Side chains at the interface of a minibinder and a Prevotella barrel protein

The surface this binder covers is mostly beta sheet, with a small helix and a few loops at its rim. It offers an exposed strand edge for backbone hydrogen bonds and a face where hydrophobic side chains mix with small polar ones. It belongs to an outer membrane protein beta-barrel domain-containing protein from Prevotella, and the sequence used may be just one domain of it. All structures and binding changes described here came from computation, and none was checked by experiment.

Target sequence: MRRLFLLSLFVLSVFSVQAQPKWGTWSVVPHVGVSFANLTNDAIHVADNGISHSQTRIGFSGGADVYYQLTDKLALSGGVAYTQAGCNFKDVPADLPARSGTVFHDSYYNLGYVDVPLLAHVYVSKGLSFSVGCQPSFLTKATAHTEMQDYETDGKGGIKYDKNVVSEGDAKTLFKKTAFAIPVGISYEYENVMLMARYNIGLSKVYDHDLGNSKNKIITVSVGYKFNL

Starting minibinder, 86 residues: SPPPLQELPFTLKNEDGEEVKLTLKIYKDGEDYVIKALFENEVNEEQQRAARAFVIYYGLSIYPGYRIFLLESTNRKQIFRLEKKQ

This is the structural model for those sequences.
Amino acid sequence: MRRLFLLSLFVLSVFSVQAQPKWGTWSVVPHVGVSFANLTNDAIHVADNGISHSQTRIGFSGGADVYYQLTDKLALSGGVAYTQAGCNFKDVPADLPARSGTVFHDSYYNLGYVDVPLLAHVYVSKGLSFSVGCQPSFLTKATAHTEMQDYETDGKGGIKYDKNVVSEGDAKTLFKKTAFAIPVGISYEYENVMLMARYNIGLSKVYDHDLGNSKNKIITVSVGYKFNL
Amino acid sequence: SPPPLQELPFTLKNEDGEEVKLTLKIYKDGEDYVIKALFENEVNEEQQRAARAFVIYYGLSIYPGYRIFLLESTNRKQIFRLEKKQ
Repeated sequence: MRRLFLLSLFVLSVFSVQAQPKWGTWSVVPHVGVSFANLTNDAIHVADNGISHSQTRIGFSGGADVYYQLTDKLALSGGVAYTQAGCNFKDVPADLPARSGTVFHDSYYNLGYVDVPLLAHVYVSKGLSFSVGCQPSFLTKATAHTEMQDYETDGKGGIKYDKNVVSEGDAKTLFKKTAFAIPVGISYEYENVMLMARYNIGLSKVYDHDLGNSKNKIITVSVGYKFNL
Repeated sequence: SPPPLQELPFTLKNEDGEEVKLTLKIYKDGEDYVIKALFENEVNEEQQRAARAFVIYYGLSIYPGYRIFLLESTNRKQIFRLEKKQ
């Protein structure tokens, strides 16, 4: 029907609107934000205490990107950012058994990465863009943390915990020093303030020495300020 | 004796920031594994418990589907056995 065709042309023309910065412009965008990180299908198998599944860990992300407006609808960016990644692990056991044993709690990996995001951005309306690219990353910190308590039960609901044991260490030997991801993002710019969300799809294995097949799964939500040069 | 499959150095800290340096040597014994945690310096009982927690929890990420047992813990080493869970 002609109405549907005309509606389709109108929708396409809205997506073609030149609502972006003037082409040929260089910009610098410092940004800060939060990260939501996990490791895909990761778990630690604690022999008699069950399986400790990985959970989302919230962290910090911050850095700066350089933008070049290649056309009215297309920009390229490159940047450097620091991202706190890793994961939390579920406490084990989830329910205490009717006998004595050991619990592990407050367990996590804290993986610090320096990221080099390289992105192409497509503007679909004024200030609104979608992006995709590639992102090498370099591991700078790996902390493994767990806490352990032995316990005894009387079989009737009474539970006595022993002294809590905190164990934390540098775990860089467990992890590859480099990582690679495909970032996919959405951003909105209003009067030089940018809101950015990126989903970093990890492609490389996180663990070294064939210790596992997990990959990084990181979402960042950031705010930045665009300084036009 | 055969050489270890892997040697993995670690540095542990307690809540007070005291460091314990250890090396995990991993050996294969049939279908099982043996982990020897060798301390660089003598460690006290609190540090031994911290090392035990570390090796049990994160060492199992090396060999999923195994059960781990502490066979020996001294001020210089700890020995663990990993048995395949069936």

In the starting model, the binder's first strand paired with the target's backbone at Glu168 and Asp170. Its first helix lay across the sheet, placing binder Tyr57 and Tyr58 near target Ile44 and Thr146. A script chose the mutations, and each variant was made from the best design so far and compared with it.

Predicted affinity for the target decreased following F10D, with the starting design as reference. Phe10, on the binder's first strand, had rested against target Ala171, Thr173 and Leu174. Aspartate gave up those contacts and put a negative charge near target Asp170, while binder Tyr57 lost its hydrogen bond to target Ser52. Lost packing and charge repulsion probably both contributed, and Phe10 stayed.

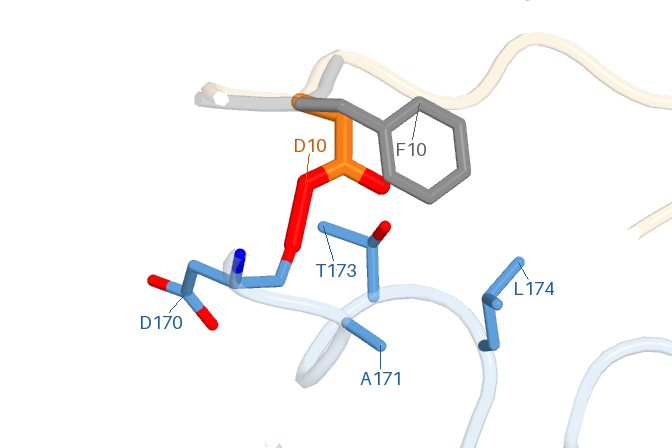
F10D, with the old side chain in gray, the new one in orange, and target Asp170, Ala171, Thr173 and Leu174 in blue. These views use one predicted model apiece and draw its polar contacts as dashes; the text counts only contacts that most of the models share.

With F10L in place, predicted binding stayed about level. Leucine only grazed target Asp170, Ala171 and Thr173, making looser contact than the ring had. Alongside the aspartate result, this suggested that an uncharged, hydrophobic side chain mattered more here than an aromatic one. The mutation was not kept.

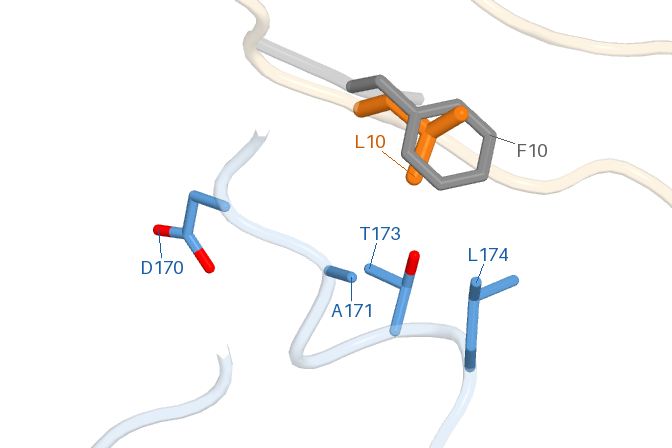
F10L beside target Asp170, Ala171, Thr173 and Leu174.

Put simply, K36D was predicted to leave the binder sticking much as before. Position 36 lay on the binder's third strand, where neither lysine nor aspartate made a lasting contact with the target. That probably explained why even a charge reversal mattered so little, and the starting design remained the reference.

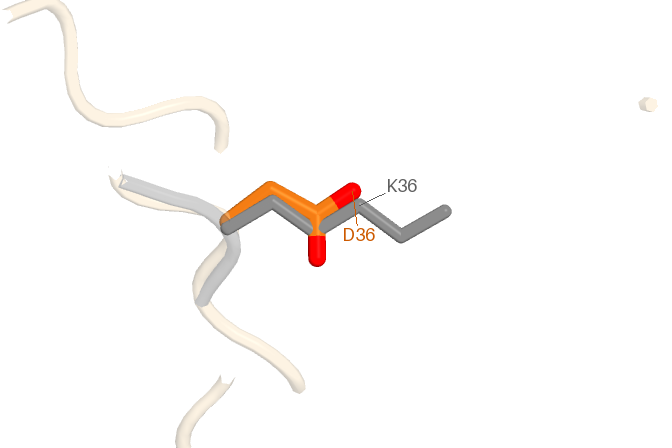
K36D, with no target residue near enough to be drawn.

Relative to the best design so far, L12Y seemed to disfavor complex formation in the model. Leu12, on the binder's first strand, had only brushed target Ser167, Glu168 and Gly169, and tyrosine did the same. The larger ring may have been awkward to fit beside the paired strands, but the contacts did not explain the loss. Leu12 stayed.

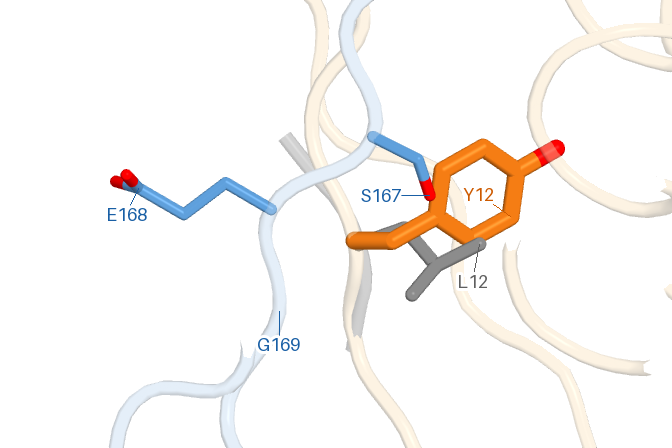
L12Y beside target Ser167, Glu168 and Gly169.

Q6F appeared beneficial to predicted binding. Gln6, early in the binder's first strand, had leaned on target His209. Phenylalanine kept that contact and reached target Leu211 too, while binder Leu8 gained contact with target Thr173. A nonpolar ring plausibly suited the leucine in this target loop better than a polar amide did. Q6F was carried forward.

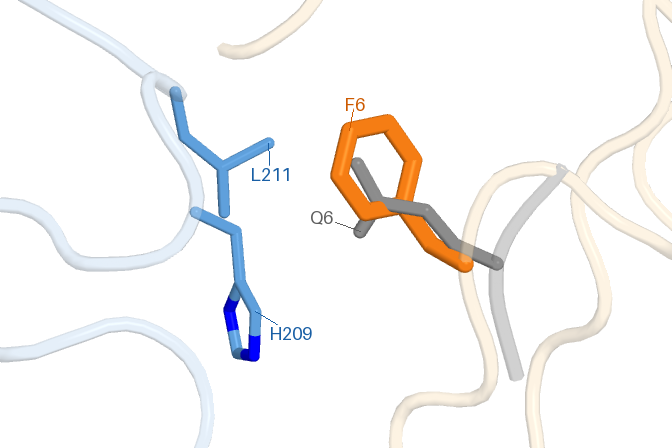
Q6F beside target His209 and Leu211.

For L8A/A53F, the direction of predicted binding was downward. On the binder's strand, alanine kept only a faint touch on target Thr173, where Leu8 had rested. On its helix, Ala53 had sat against target Met148, whereas phenylalanine merely skimmed that residue and its neighbors. The whole binder also shifted. Either the trimmed strand residue or crowding under the helix could have been responsible, and both mutations were dropped.

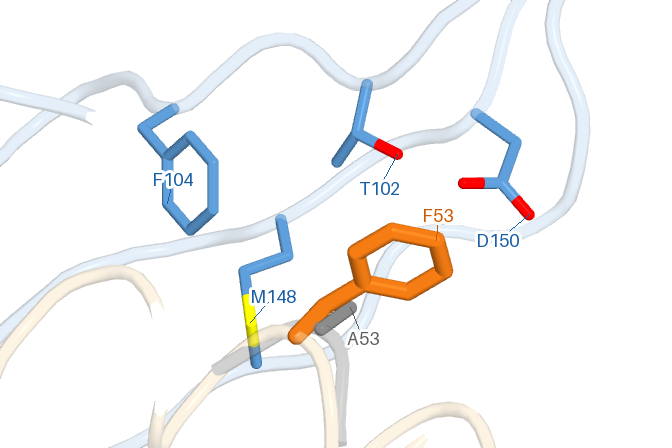
A53F near target Thr102, Phe104, Met148 and Asp150, with the old binder laid onto the new pose.

Computed affinity increased following A50L/Y58L, compared with the best design so far. Both positions lay on the binder's first helix. Leu50 kept the backbone hydrogen bond to target Ser167 and added packing against that residue and Val165. Leu58 touched target Tyr109 and Leu174, giving up the tyrosine's broader contacts and its hydrogen bonds to the target backbone at Tyr108 and His145. New hydrophobic contact may have outweighed those losses, though neither mutation could be credited alone. Both were carried forward.

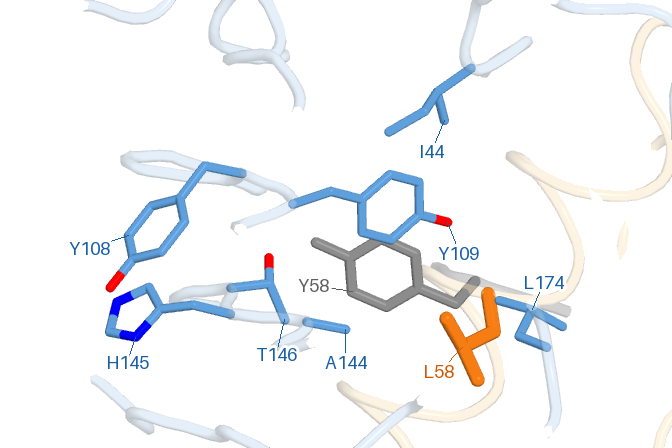
Y58L among target Ile44, Tyr109, Ala144, His145, Thr146 and Leu174.

With L50A/F54L in place, predicted binding rose. Back as alanine, binder position 50 still touched target Val165 but lost its hold on Ser167. One helical turn along, Phe54 had contacted target Ala144 and Gly169, whereas leucine met Met148 and Ser167. The binder settled into a new position, with its Phe6 reaching target Thr173 and Leu174 and its Glu7 forming a backbone hydrogen bond to Thr173. Smaller side chains under the helix may have allowed this reseating, and the pair was kept.

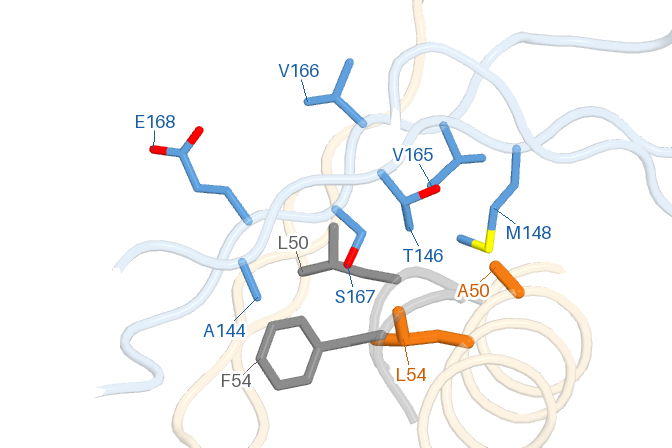
L50A/F54L near target Ala144, Met148, Val165 and Ser167.

In plain terms, L12H left the modelled binder holding on about as tightly as before. Binder Leu12 now lay against target Ser167. Histidine kept that contact, added a hydrogen bond to the serine and reached target Val165, but binder Leu54 lost touch with Ser167. A new hydrogen bond often only repays the cost of taking polar groups out of water, which may have happened here. Leucine was retained.

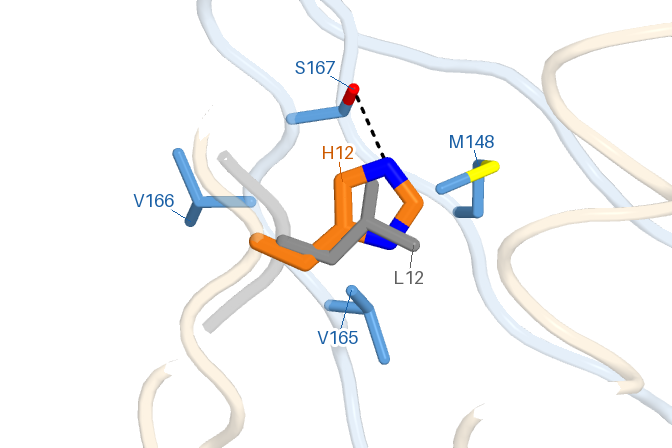
L12H near target Met148, Val165, Val166 and Ser167.

Against the best design so far, L58Y was predicted to favor complex formation. In the shifted binder, Leu58 had no consistent partner on the target. The restored tyrosine lay against target Ala144 and Thr146 and hydrogen bonded to the backbone of His145. Its length and polar tip probably let it bridge a gap that leucine could not, and it was carried forward.

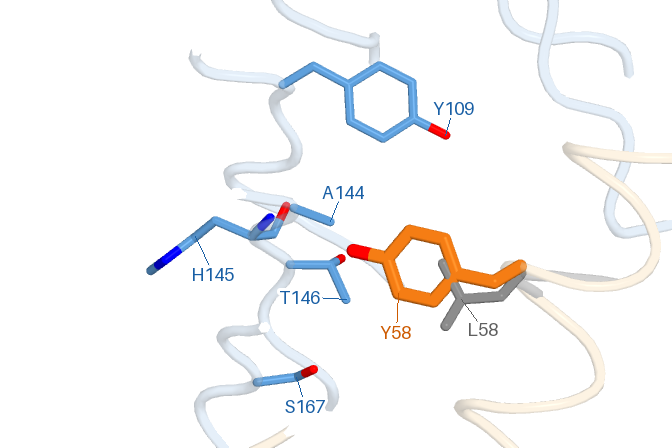
L58Y near target Tyr109, Ala144, His145 and Thr146.

F6L appeared inconsequential for predicted binding. Binder Phe6 had covered target Thr173, Leu174, His209 and Leu211, and leucine retained all but the histidine. In this arrangement an aliphatic side chain seemed enough to serve the target's hydrophobic patch. With no clear gain, Phe6 stayed.

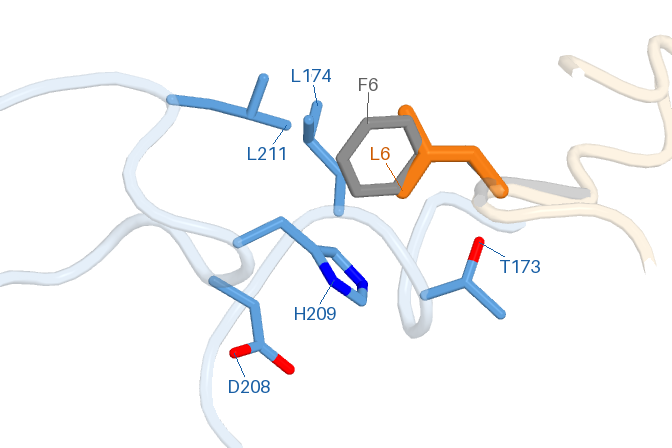
F6L among target Thr173, Leu174, His209 and Leu211.

For Y58R/L60G, predicted binding moved in no clear direction. On the binder's helix, Arg58 kept the tyrosine's contact with target Ala144 but not those with Thr146 and His145. Leu60 had rested on target Val46, while glycine came only within grazing distance of Ile44 and His45. The contacts did not show why these losses cost so little. Neither mutation was adopted.

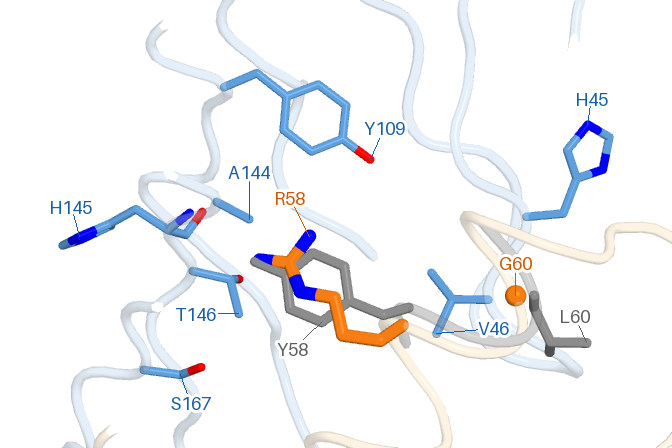
Y58R/L60G near target His45, Val46, Ala144, His145 and Thr146.

Predicted affinity was roughly maintained following K13I/S61R. Binder position 13 paired with target Val166 through the backbone, which isoleucine could do as well as lysine. On the helix, Arg61 exchanged the serine's contact with target Ile44 for contacts with Ile51 and Phe89 and hydrogen bonds to Ser52. The cost of immobilizing a long, charged side chain may have offset these additions. The best design so far was unchanged.

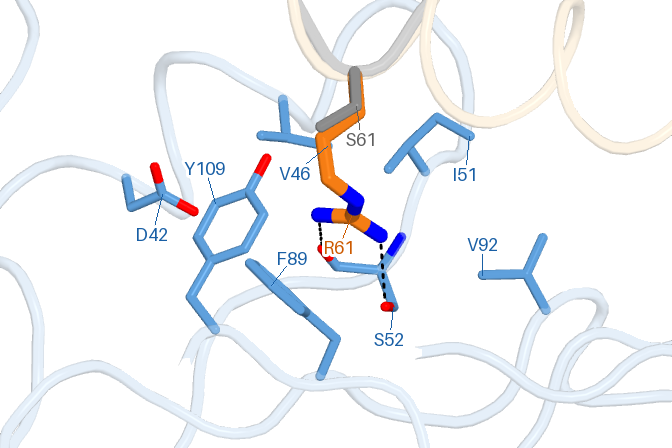
S61R near target Val46, Ile51, Ser52 and Phe89.

With E15D in place, computed binding held roughly steady. In the loop after the binder's first strand, both acids touched target Lys163 and Asn164 and hydrogen bonded to the backbone of Asn164. Binder Glu46 gained a salt bridge to target Lys163, without evident benefit. The shorter acid apparently did the same job, and Glu15 was left in place.

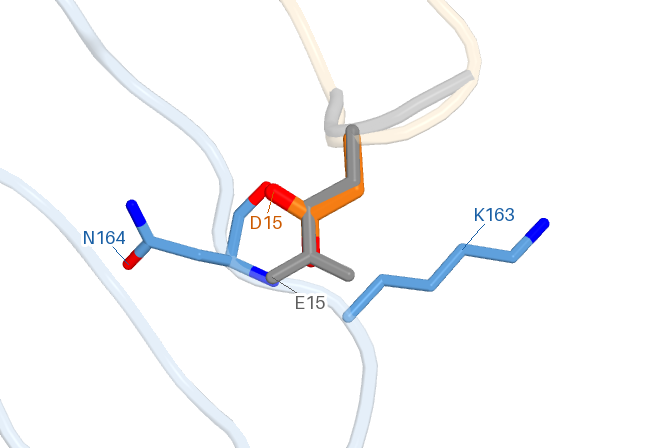
E15D beside target Lys163 and Asn164.

Simply put, F6L/Y58I was predicted to make the binder stick less tightly. As the binder shifted, its Leu6 held on to target His209 and Leu211 but lost Thr173 and Leu174. Its Ile58 touched target Leu174 in place of Ala144, His145 and Thr146. Since F6L alone had been tolerated, suspicion fell on the short, branched isoleucine or on the combination. The pair was dropped.

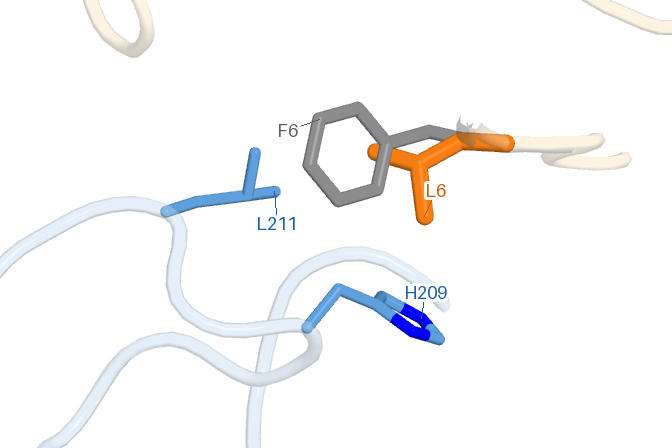
F6L beside target His209 and Leu211, with the old binder laid onto the new pose.

Relative to the best design so far, Y57F/Y58N was predicted to disfavor complex formation. Lacking the hydroxyl, binder Phe57 lost the hydrogen bond to target Ser107, although it touched a broad stretch of the sheet. Binder Asn58 left the site around target His145, instead hydrogen bonding to Tyr109 and touching Leu174. The binder moved, and its Phe6 lost target Thr173 and Leu174. The tyrosines may have helped hold the helix in position, but their roles were not separated here. Both were retained.

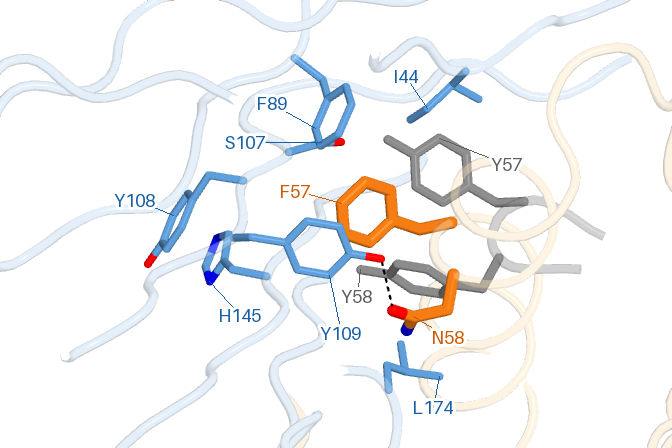
Y57F/Y58N near target Ile44, Ser107, Tyr109, His145 and Leu174, with the old binder laid onto the new pose.

Y58R on its own appeared to make little difference to predicted binding. Like the binder's tyrosine, arginine reached target Ala144 and hydrogen bonded to the backbone of His145, though it lost Thr146. A long side chain with a polar end thus seemed able to stand in for the ring. Tyr58 stayed.

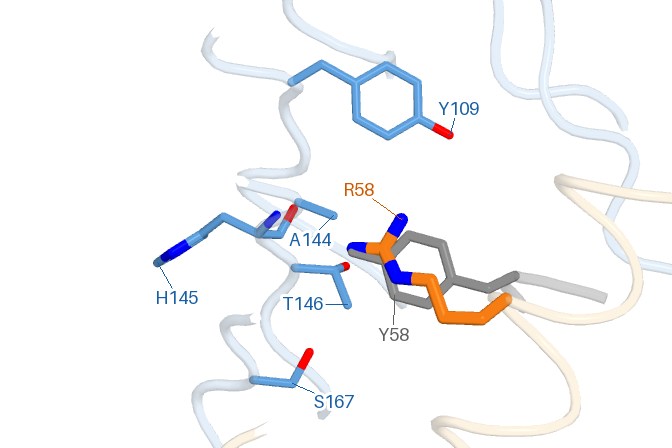
Y58R near target Tyr109, Ala144, His145 and Thr146.

The best design overall was the one produced by L58Y: SPPPLFELPFTLKNEDGEEVKLTLKIYKDGEDYVIKALFENEVNEEQQRAARALVIYYGLSIYPGYRIFLLESTNRKQIFRLEKKQ

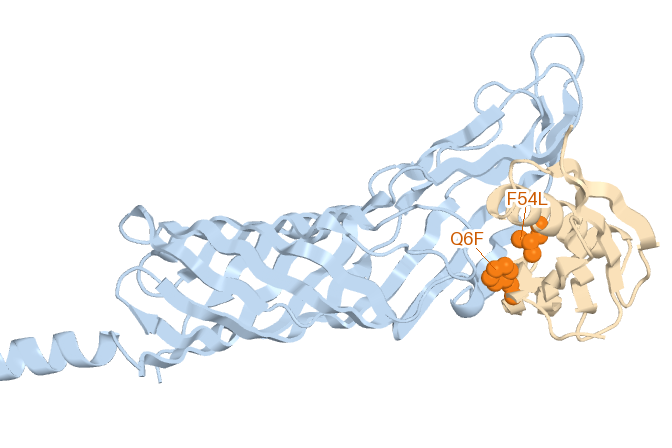
The final complex, with the target in pale blue, the binder in pale orange and the side chains that differ from the start as orange spheres.

This design was predicted to bind far better than the start, with a confidently modelled interface. Because positions 50 and 58 had returned to their starting residues, its net change was just Q6F/F54L. F54L was therefore all that separated it from the lower-ranked Q6F variant. The strand pairing had also slid by two residues, so that binder Thr11 faced target Glu168 instead of Asp170, and binder Lys13 faced Val166 instead of Glu168.

For this target, the predictions favored a binder strand paired along the edge from target Asn164 to Asp170 and supported by hydrophobic side chains. That meant phenylalanine or leucine at binder position 6, by target Leu174 and Leu211, and a nonpolar residue at position 10. On the binder's helix they favored leucine at 54 against target Met148, with alanine retained at 53 and tyrosine at 57. In the final arrangement, position 58 did best with a long, polar-tipped tyrosine or arginine reaching toward target Ala144 and His145. Binder positions 13, 15, 36, 60 and 61 tolerated the changes tried. The predictions argued against aspartate at 10 and tyrosine at 12, and against the pairs L8A/A53F, F6L/Y58I and Y57F/Y58N, each of which shifted the binder on the sheet.